# Minibinder variants against 3-oxoacyl-[acyl-carrier-protein] reductase

The target was 3-oxoacyl-[acyl-carrier-protein] reductase from a Deltaproteobacteria bacterium.

Target sequence: MIARSKDGEIKKMSLANWQAVIDVNLTGSFLCGREFFVKLLEQKKPGVCINISSLSRSGNMGQSNYTATKAGVAEMTVTWAKEMARHGIRVAAIAPGYINTEMTSAIREDVKQKIIDQIPLKRMGEPNEISHSVFYILENDYFTGRVIECDGGFRI

Starting binder: MSKSSKAVQQINVLPDGARRKLFVNGVEIDIDSEEDLSLSELKSVIVRQLKKIFREEAKAAEAAQ

Predicted starting complex, target first:
């Protein structure tokens, strides 16, 4: 379902469309995180929680709902990291830019080129370049409470 | 369950003996052979799951045109 449509600007964004994205991205992340942390605390085990934010957390046209959730997830990461650190649990986030996938491959070439022109590295990223950031977080015990911005240098 | 919930929002990893358990959006990822889940295989699984993240970004790019 939605996440996005041409009616995404604030003047046209229904409460229903707002709430649908909040429910999935923000509330969903909260519920998954809470369940994970409660499980680890009960089992007295360490662990790592990695939230997926977005370059859009800084704002983008037509994305009032999405931006709010991705900014919220990025800041919840900080709060959770502070709360969980004494239990050996690290919490971090990744904010990906535009990544080559089947979905982005289907974008019209002229639109894709306009996006690429705004990326300093002049290409979209690859899924394995984001997985590299995941493994950086998993393998670096000192990394917690922060967001890796992995977007080829793109700024909205 | 919400629409488009296939998009990856959260990845969680905890220890399980000498191996790791992987959860995506709160769901443990059932890997074809638990006995074969090496670090290399975990990377491959994570890459496959991460492809789902980027559907949201593709929709945003289309909406911006």
């Amino acid at each position: 379902m939605i996440a996005r449509s041409k009616d995404g600007e604030i003047k046209k964004m229904s409460l229903a469309n707002w709430q649908a994205v909040i429910d999935v991205n923000l509330t969903g992340s909260f519920l998954c995180g809470r369940e994970f942390f409660v499980k680890l605390l009960e089992q007295k085990k360490p662990g790592v929680c990695i939230n997926i934010s977005s370059l859009s957390r800084s704002g983008n046209m037509g994305q009032s709902n999405y931006t709010a959730t991705k900014a919220g997830v990025a800041e919840m990461t900080v709060t959770w990291a502070k709360e969980m650190a004494r239990h050996g649990i690290r919490v971090a986030a990744i904010a990906p830019g535009y990544i080559n996938t089947e979905m982005t491959s289907a974008i019209r070439e002229d639109v894709k080129q306009k996006i690429i022109d705004q990326i300093p590295l002049k290409r979209m990223g690859e899924p394995n370049e984001i997985s590299h950031s995941v493994f950086y977080i998993l393998e670096n015990d000192y990394f917690t409470g922060r967001v890796i911005e992995c977007d080829g240098g793109f700024r909205i | 369950m919400s629409k488009s919930s296939k998009a990856v929002q959260q990845i969680n990893v905890l220890p399980d003996g000498a191996r790791r358990k992987l959860f995506v959006n709160g769901v443990e990822i059932d890997i074809d052979s638990e006995e074969d889940l090496s670090l290399s295989e975990l990377k491959s699984v994570i890459v496959r799951q991460l492809k789902k993240i980027f559907r949201e970004e593709a929709k945003a790019a289309e909406a911006a045109q």

All structures and outcomes here were computed, and none was measured in an experiment.

## The first strand and surrounding positions

With A7D and L14V, the predicted interface was better than that of the starting design, making this variant the current lead. On the binder's first strand, Leu14 had rested against target Phe36 and Leu40, whereas the shorter Val14 met Leu40 and Lys45. Loop position 7 had no stable contact before or after, and the contacts did not reveal which replacement helped.

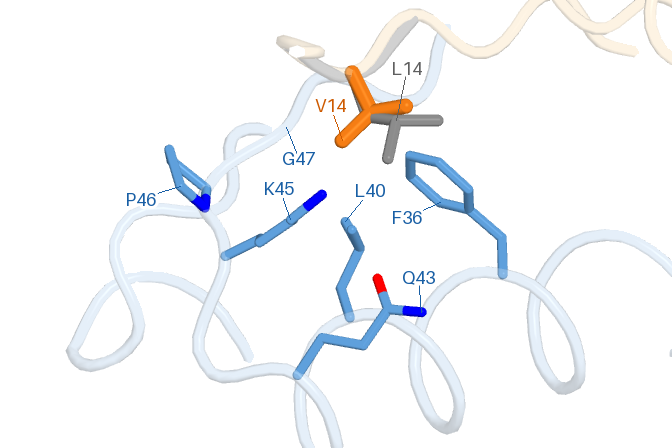
L14V beside target Phe36, Leu40 and Lys45, with the old side chain gray, the new one orange and target residues blue. Dashes in these pictures mark polar contacts in a single prediction; the description keeps to bonds found in a majority of the models.

Carrying N25L and R55I, the binder formed a weaker predicted interaction than the current lead, and could not be placed reliably on the target. Its loop residue Asn25 had only grazed target Cys32, while helix residue Arg55 had lain against target Met103. Either replacement could have been responsible, and neither was kept.

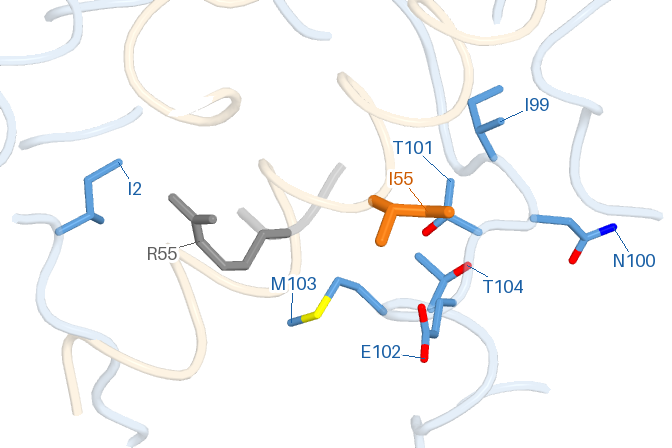
R55I near target Glu102 and Met103, with the variant laid onto the earlier design's pose.

Following D16E and D36L, the binder was expected to bind more tightly, and both were carried forward. Strand residue Asp16 had made no lasting contact, but Glu16, longer by one carbon, formed a salt bridge with target Lys45. That added reach was a plausible explanation, although a contribution from Leu36, in a loop clear of the target, could not be excluded.

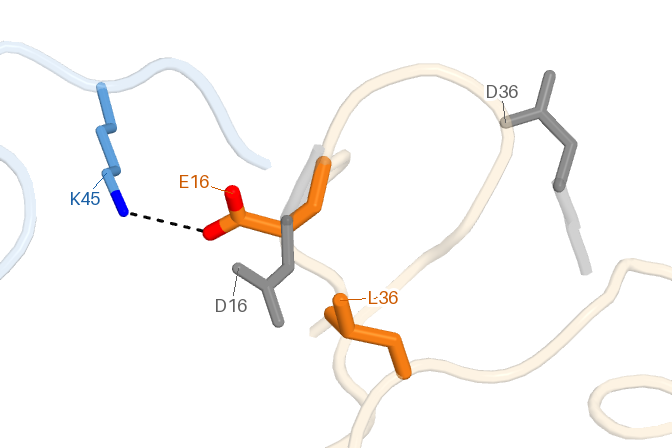
D16E and D36L, shown with target Lys45.

## The helix and the strand beside it

When the binder carried K43H and I53E, both in its helix, predicted affinity fell and the current lead stood. His43 retained the lysine's contact with target Phe135, reached Asn128 and hydrogen-bonded to Ser131. Glu53 formed a salt bridge with target Lys70, but also pressed against Ile52, which the isoleucine had only brushed. The cost of burying a charge beside that nonpolar residue may have outweighed the new bonds.

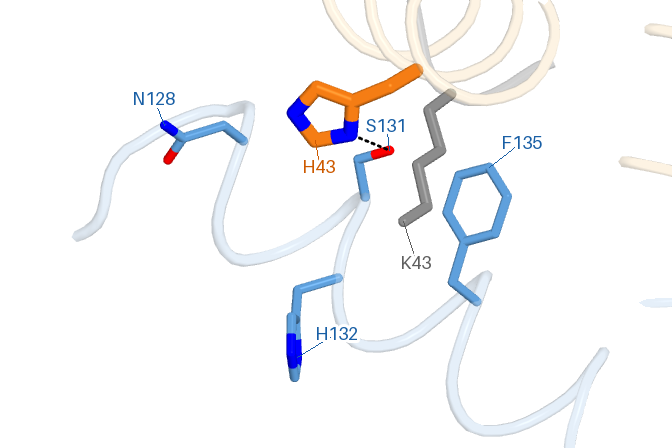
K43H with target Asn128, Ser131, His132 and Phe135.

Against the target, the L42A and A64G variant performed worse in the prediction than the current lead and was dropped. Shortening helix residue Leu42 removed its contact with target Phe135, and Gly64 lost the alanine's faint touch on target Asn60. Reduced packing or glycine's tendency to loosen a helix could each have mattered.

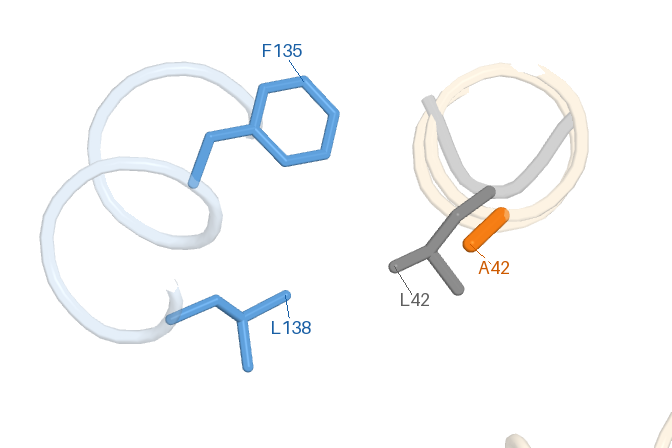
L42A beside target Phe135 and Leu138.

The predicted interface for R55T was about equal to that of the current lead, so Arg55 stayed. Threonine lay against target Met103 just as arginine had, and binder Lys59 joined it there. This helix position apparently needed neither a long side chain nor a positive charge.

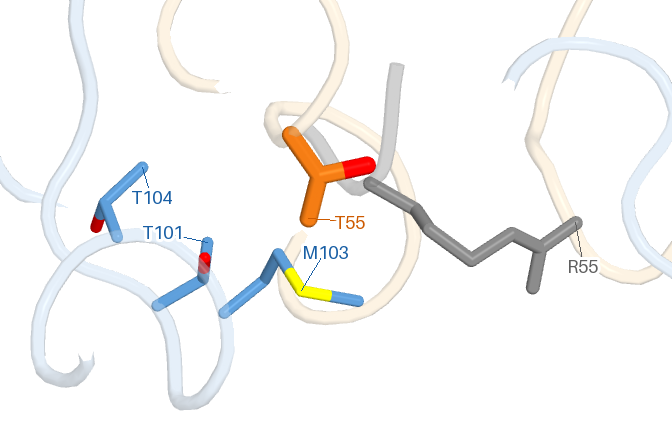
R55T with target Thr101, Met103 and Thr104.

Carrying V13D and G26L, the binder formed a far weaker predicted interaction than the current lead, with no dependable pose, and both were discarded. Strand residue Val13 had paired its backbone with target Val48 and its side chain with Leu138, a poor setting for a charged aspartate. Binder Gly26 had sat in a loop just within reach of target Cys32, where leucine may have crowded the site or strained the turn.

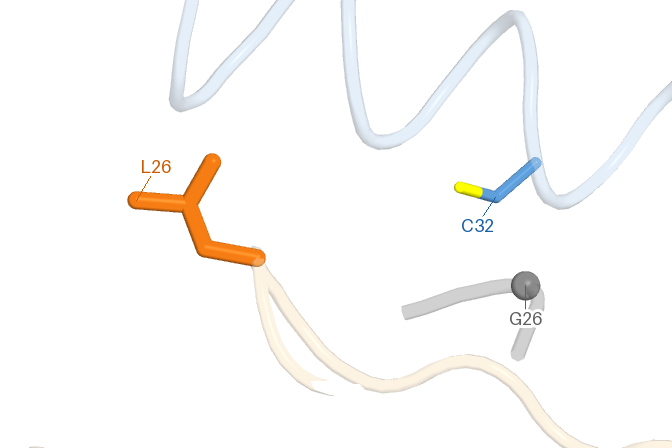
G26L near target Cys32, with the variant laid onto the earlier design's pose.

Following V47R alone, the binder was predicted to bind more tightly and became the current lead. Helix residue Val47 had touched target Asn128, whereas Arg47 lay against Phe135, which binder Leu39 and Leu42 no longer contacted. The binder also gained a salt bridge from Lys43 to target Glu139, packing from Ile11 to Val134, and a hydrogen bond from Gln65 to Lys114. Arginine's long, flat-tipped side chain suits an aromatic neighbor and may have reseated the helix.

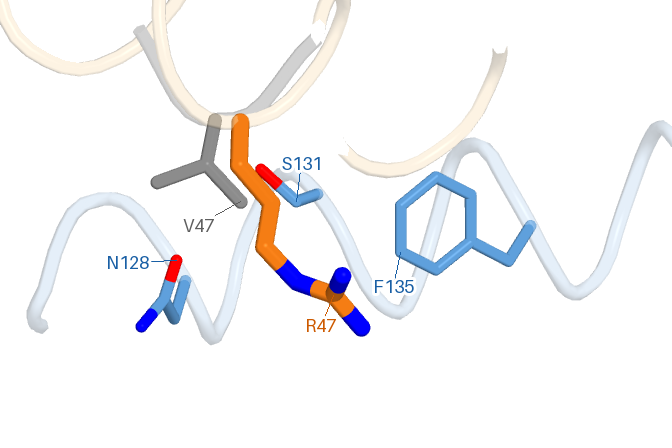
V47R with target Asn128, Ser131 and Phe135.

## Along the first strand and its loops

When the binder carried P15Q, its predicted affinity held steady, and Pro15 was retained. Gln15 kept the contact with target Pro46 and added a backbone hydrogen bond to it, plausibly using the amide hydrogen that proline lacks. Binder Val14 and Glu16 also packed against target Lys45. Losses at the helix tip, from Ala61 to target Ile115 and Gln65 to Lys114, may have offset these gains.

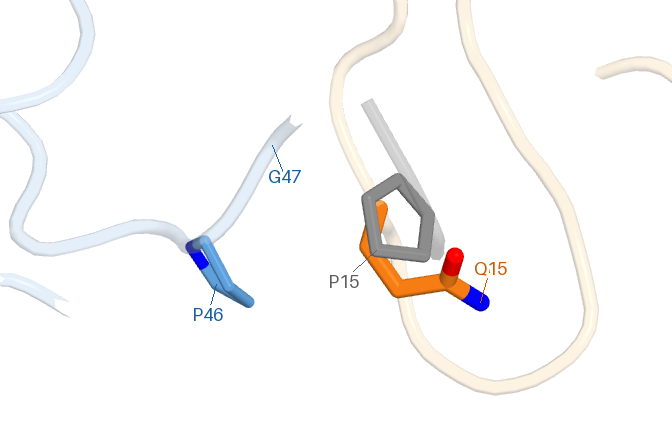
P15Q beside target Pro46 and Gly47.

Against the target, the Q9M and S33G variant did better in the prediction than the current lead and replaced it. Strand residue Gln9 had hydrogen-bonded to target Asn25 and Lys70. Met9 instead nestled against Val24 and Asn25, preserving the backbone pairing with target Ile52. The glutamine's side-chain bonds thus seemed dispensable, but binder Gly33, though without a stable contact, might have helped by relaxing its loop.

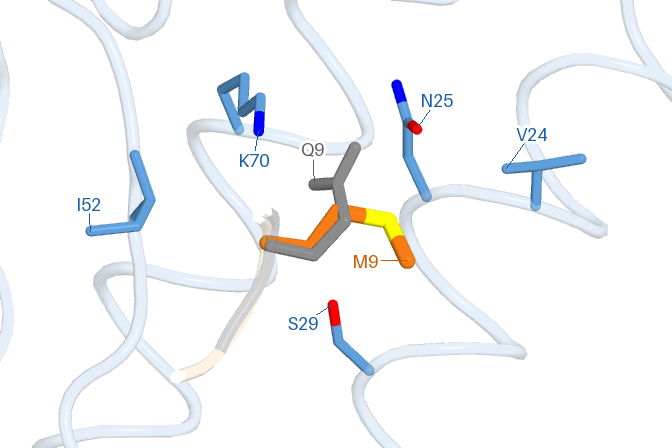
Q9M with target Val24, Asn25, Ile52 and Lys70.

The predicted interface for V8W and G26I was far worse than that of the current lead, and the variant, lacking a reliable pose, was set aside. Binder loop residues Val8 and Gly26 had lightly touched target Ile52 and Cys32, respectively, and both became much bulkier. As in the G26L variant, losing the glycine accompanied a large drop, though each time a second replacement could have been the cause.

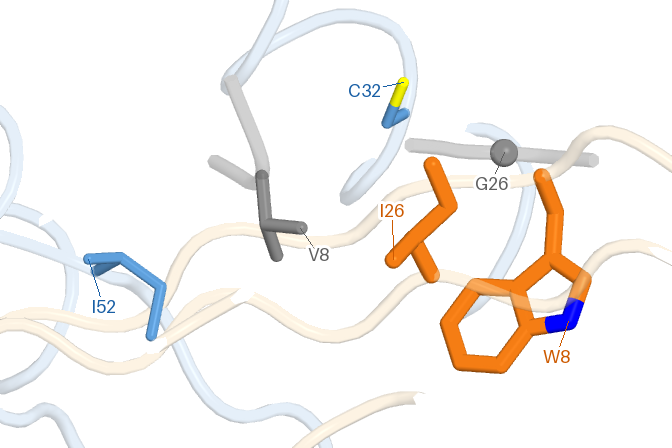
V8W and G26I near target Ile52 and Cys32, with the variant laid onto the earlier design's pose.

## The helix and its tip

Carrying A63Y, the binder formed a predicted interaction that matched the current lead's, so Ala63 remained. Near the helix tip, alanine had skimmed target Arg4 and Ser5. Tyrosine spread across those residues, Lys6, Met61 and Gly62, and hydrogen-bonded to target Glu9. The contacts did not explain why this wider footprint brought no benefit.

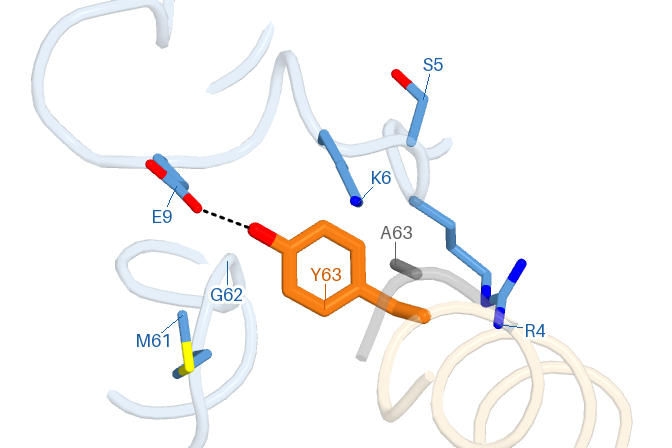
A63Y with target Arg4, Ser5, Lys6, Glu9, Met61 and Gly62.

Following A60G and E62M, the binder was expected to bind about as tightly as the current lead, which was unchanged. In the helix, Gly60 lost faint contacts with target Asn60 and Gln63, while Met62 settled on Met103 and Ala106, where glutamate had only brushed Ile107. The pose shifted: binder Val8 took over target Val24 and Asn25, Met9 moved to Ile52, and Phe54 left Thr101. Gains and losses may have balanced.

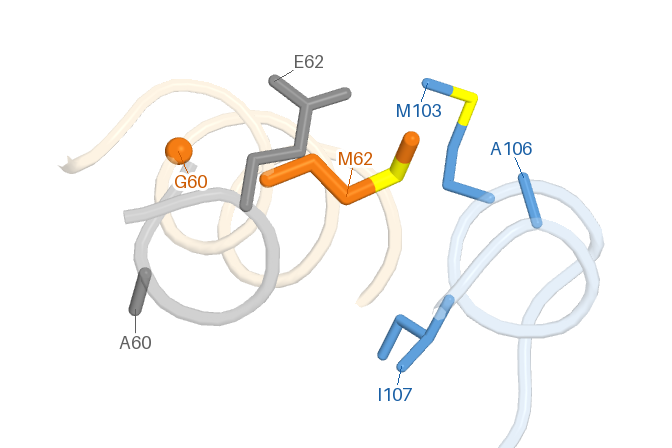
E62M and A60G with target Met103, Ala106 and Ile107, the old binder laid onto the new pose.

When the binder carried L42F and Q65R, predicted affinity stayed level, and neither was adopted. Helix residue Phe42 covered target Phe135 and Leu138, the latter only grazed by Leu42. At the binder's end, Arg65 kept the glutamine's contact with target Val111 but came up against Arg108. Repulsion between the arginines may have cancelled any benefit from the ring.

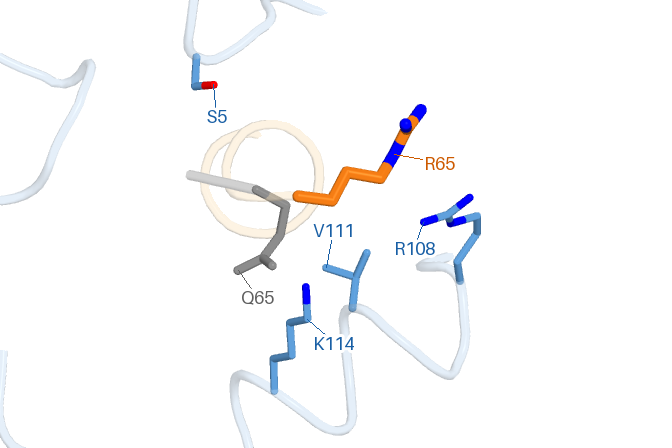
Q65R with target Arg108, Val111 and Lys114.

Against the target, the K51S and R55K variant was predicted to perform on par with the current lead and was not kept. Ser51, like the lysine before it, made only glancing contact with target Thr101 and Pro127, and Lys55 preserved the contact with target Met103. Both helix positions appeared tolerant of these polar replacements.

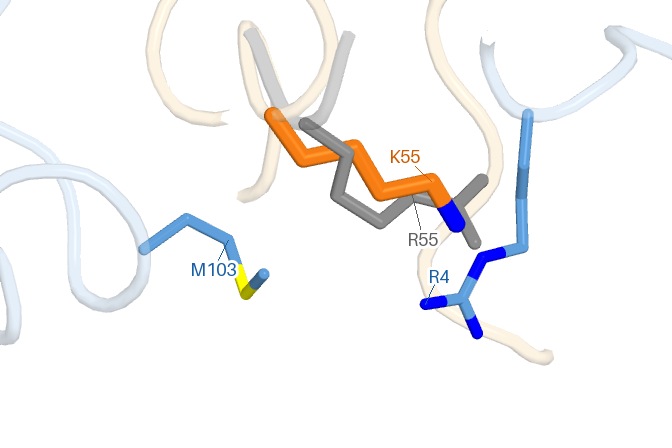
R55K with target Arg4 and Met103.

## The start of the strand and the outer helix

The predicted interface for M9K and E62L was about equal to that of the current lead, which stayed in place. Binder Lys9 reproduced methionine's packing on target Val24 and Asn25 and its backbone pairing with Ile52, presumably helped by lysine's long hydrocarbon stem. Helix residue Leu62 lay more fully against target Ala106 and Ile107 than glutamate had, without a net gain.

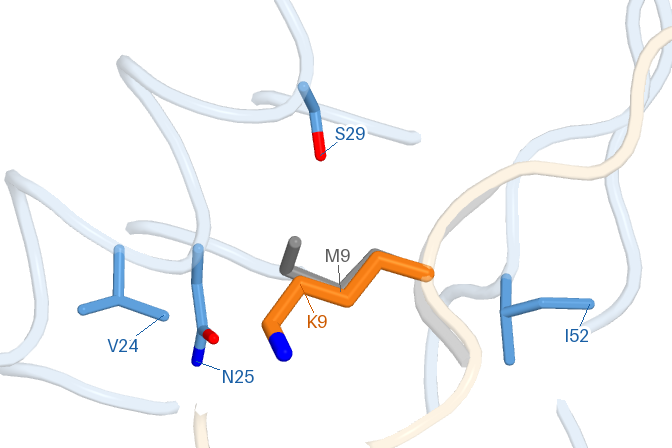
M9K with target Val24, Asn25, Ser29 and Ile52.

Carrying M9I, the binder formed a predicted interaction much like the current lead's, so Met9 was retained. The branched isoleucine touched target Gly28 instead of Val24 and Asn25, while the backbone still paired with target Ile52. That pairing seemed to matter more than the exact side-chain contacts.

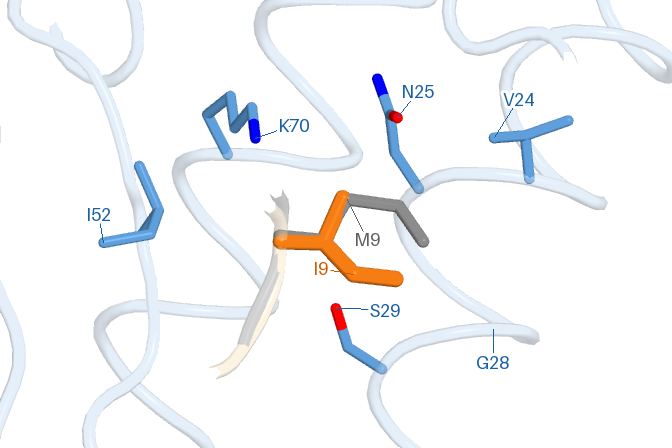
M9I with target Val24, Asn25, Gly28 and Ile52.

Following I53F and E62L, the binder was predicted to bind more tightly, and both helix replacements were kept. Phe53 rested on target Ile52, as the isoleucine had, while Leu62 replaced glutamate's marginal contact with packing across Met103, Ala106 and Ile107. The pose shifted, bringing binder Asp7 to target Tyr66, Val8 to Ser29 and Met9 to Ile52. Met9 left target Val24 and Asn25, and Phe54 left Thr101. Since E62L had brought no gain alongside M9K, the aromatic ring or the combination may have been responsible.

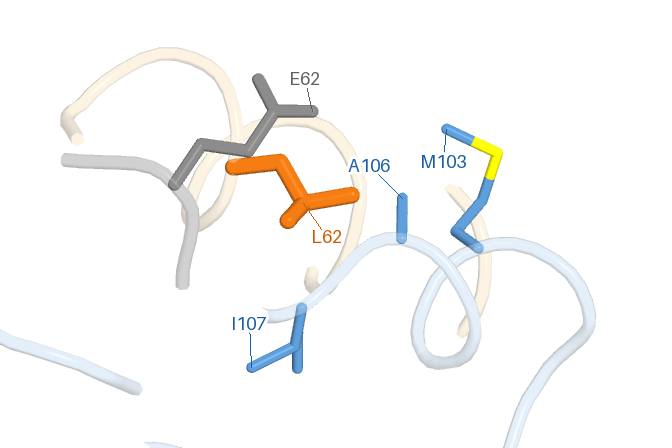
E62L with target Met103, Ala106 and Ile107, the old binder laid onto the new pose.

## What the predictions favored

The best design carried A7D, Q9M, L14V, D16E, S33G, D36L, V47R, I53F and E62L. It had a confidently modelled interface and ranked far above the starting binder.

Final binder: MSKSSKDVMQINVVPEGARRKLFVNGVEIDIDGEELLSLSELKSVIRRQLKKFFREEAKAALAAQ

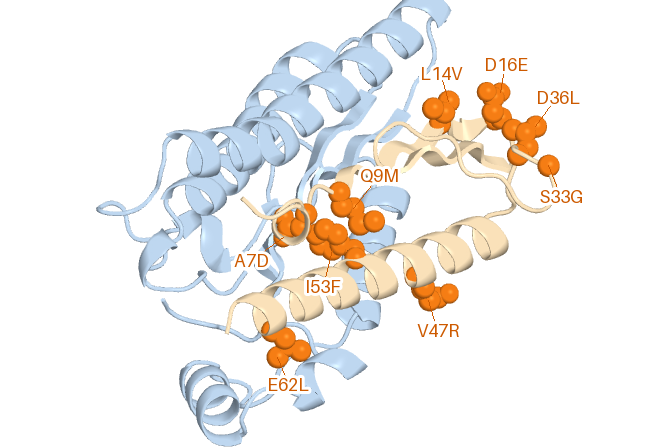
The whole final complex, with the target pale blue, the binder pale orange and side chains that differ from the start as orange spheres.

The predictions favored a binder strand that extended the target's sheet, with Met9, Ile11 and Val13 pairing through their backbones with target Ile52, Ile50 and Val48. Position 9 accepted methionine, isoleucine or lysine. Nonpolar side chains at binder positions 11, 13 and 14 covered target Val134, Leu138, Phe36 and Leu40, while Gln10 hydrogen-bonded to Asn51 and the backbone of Ser29 and Gly33.

On the helix, the favored design set nonpolar Ile46 and Leu50 against target Ile130, Val134 and Phe135, Phe53 against Ile52, Phe54 against Pro96, Ile99 and Pro127, and Leu62 against Met103, Ala106 and Ile107. Arg47 beside target Phe135 was the only improving replacement tested alone. Complementary charges completed the interface: binder Asp7 with target Lys70, Glu16 with Lys45, Lys43 with Glu139, and Arg55 with Glu102, although threonine or lysine had served equally at position 55 in earlier leads.

The predictions argued against acidic residues at binder positions 13 and 53, bulk at 8 and 26, and trimming Leu42 to alanine, with the caveat that each was tested with a second replacement. Extra contacts at the helix tip were not in themselves enough to improve predicted binding.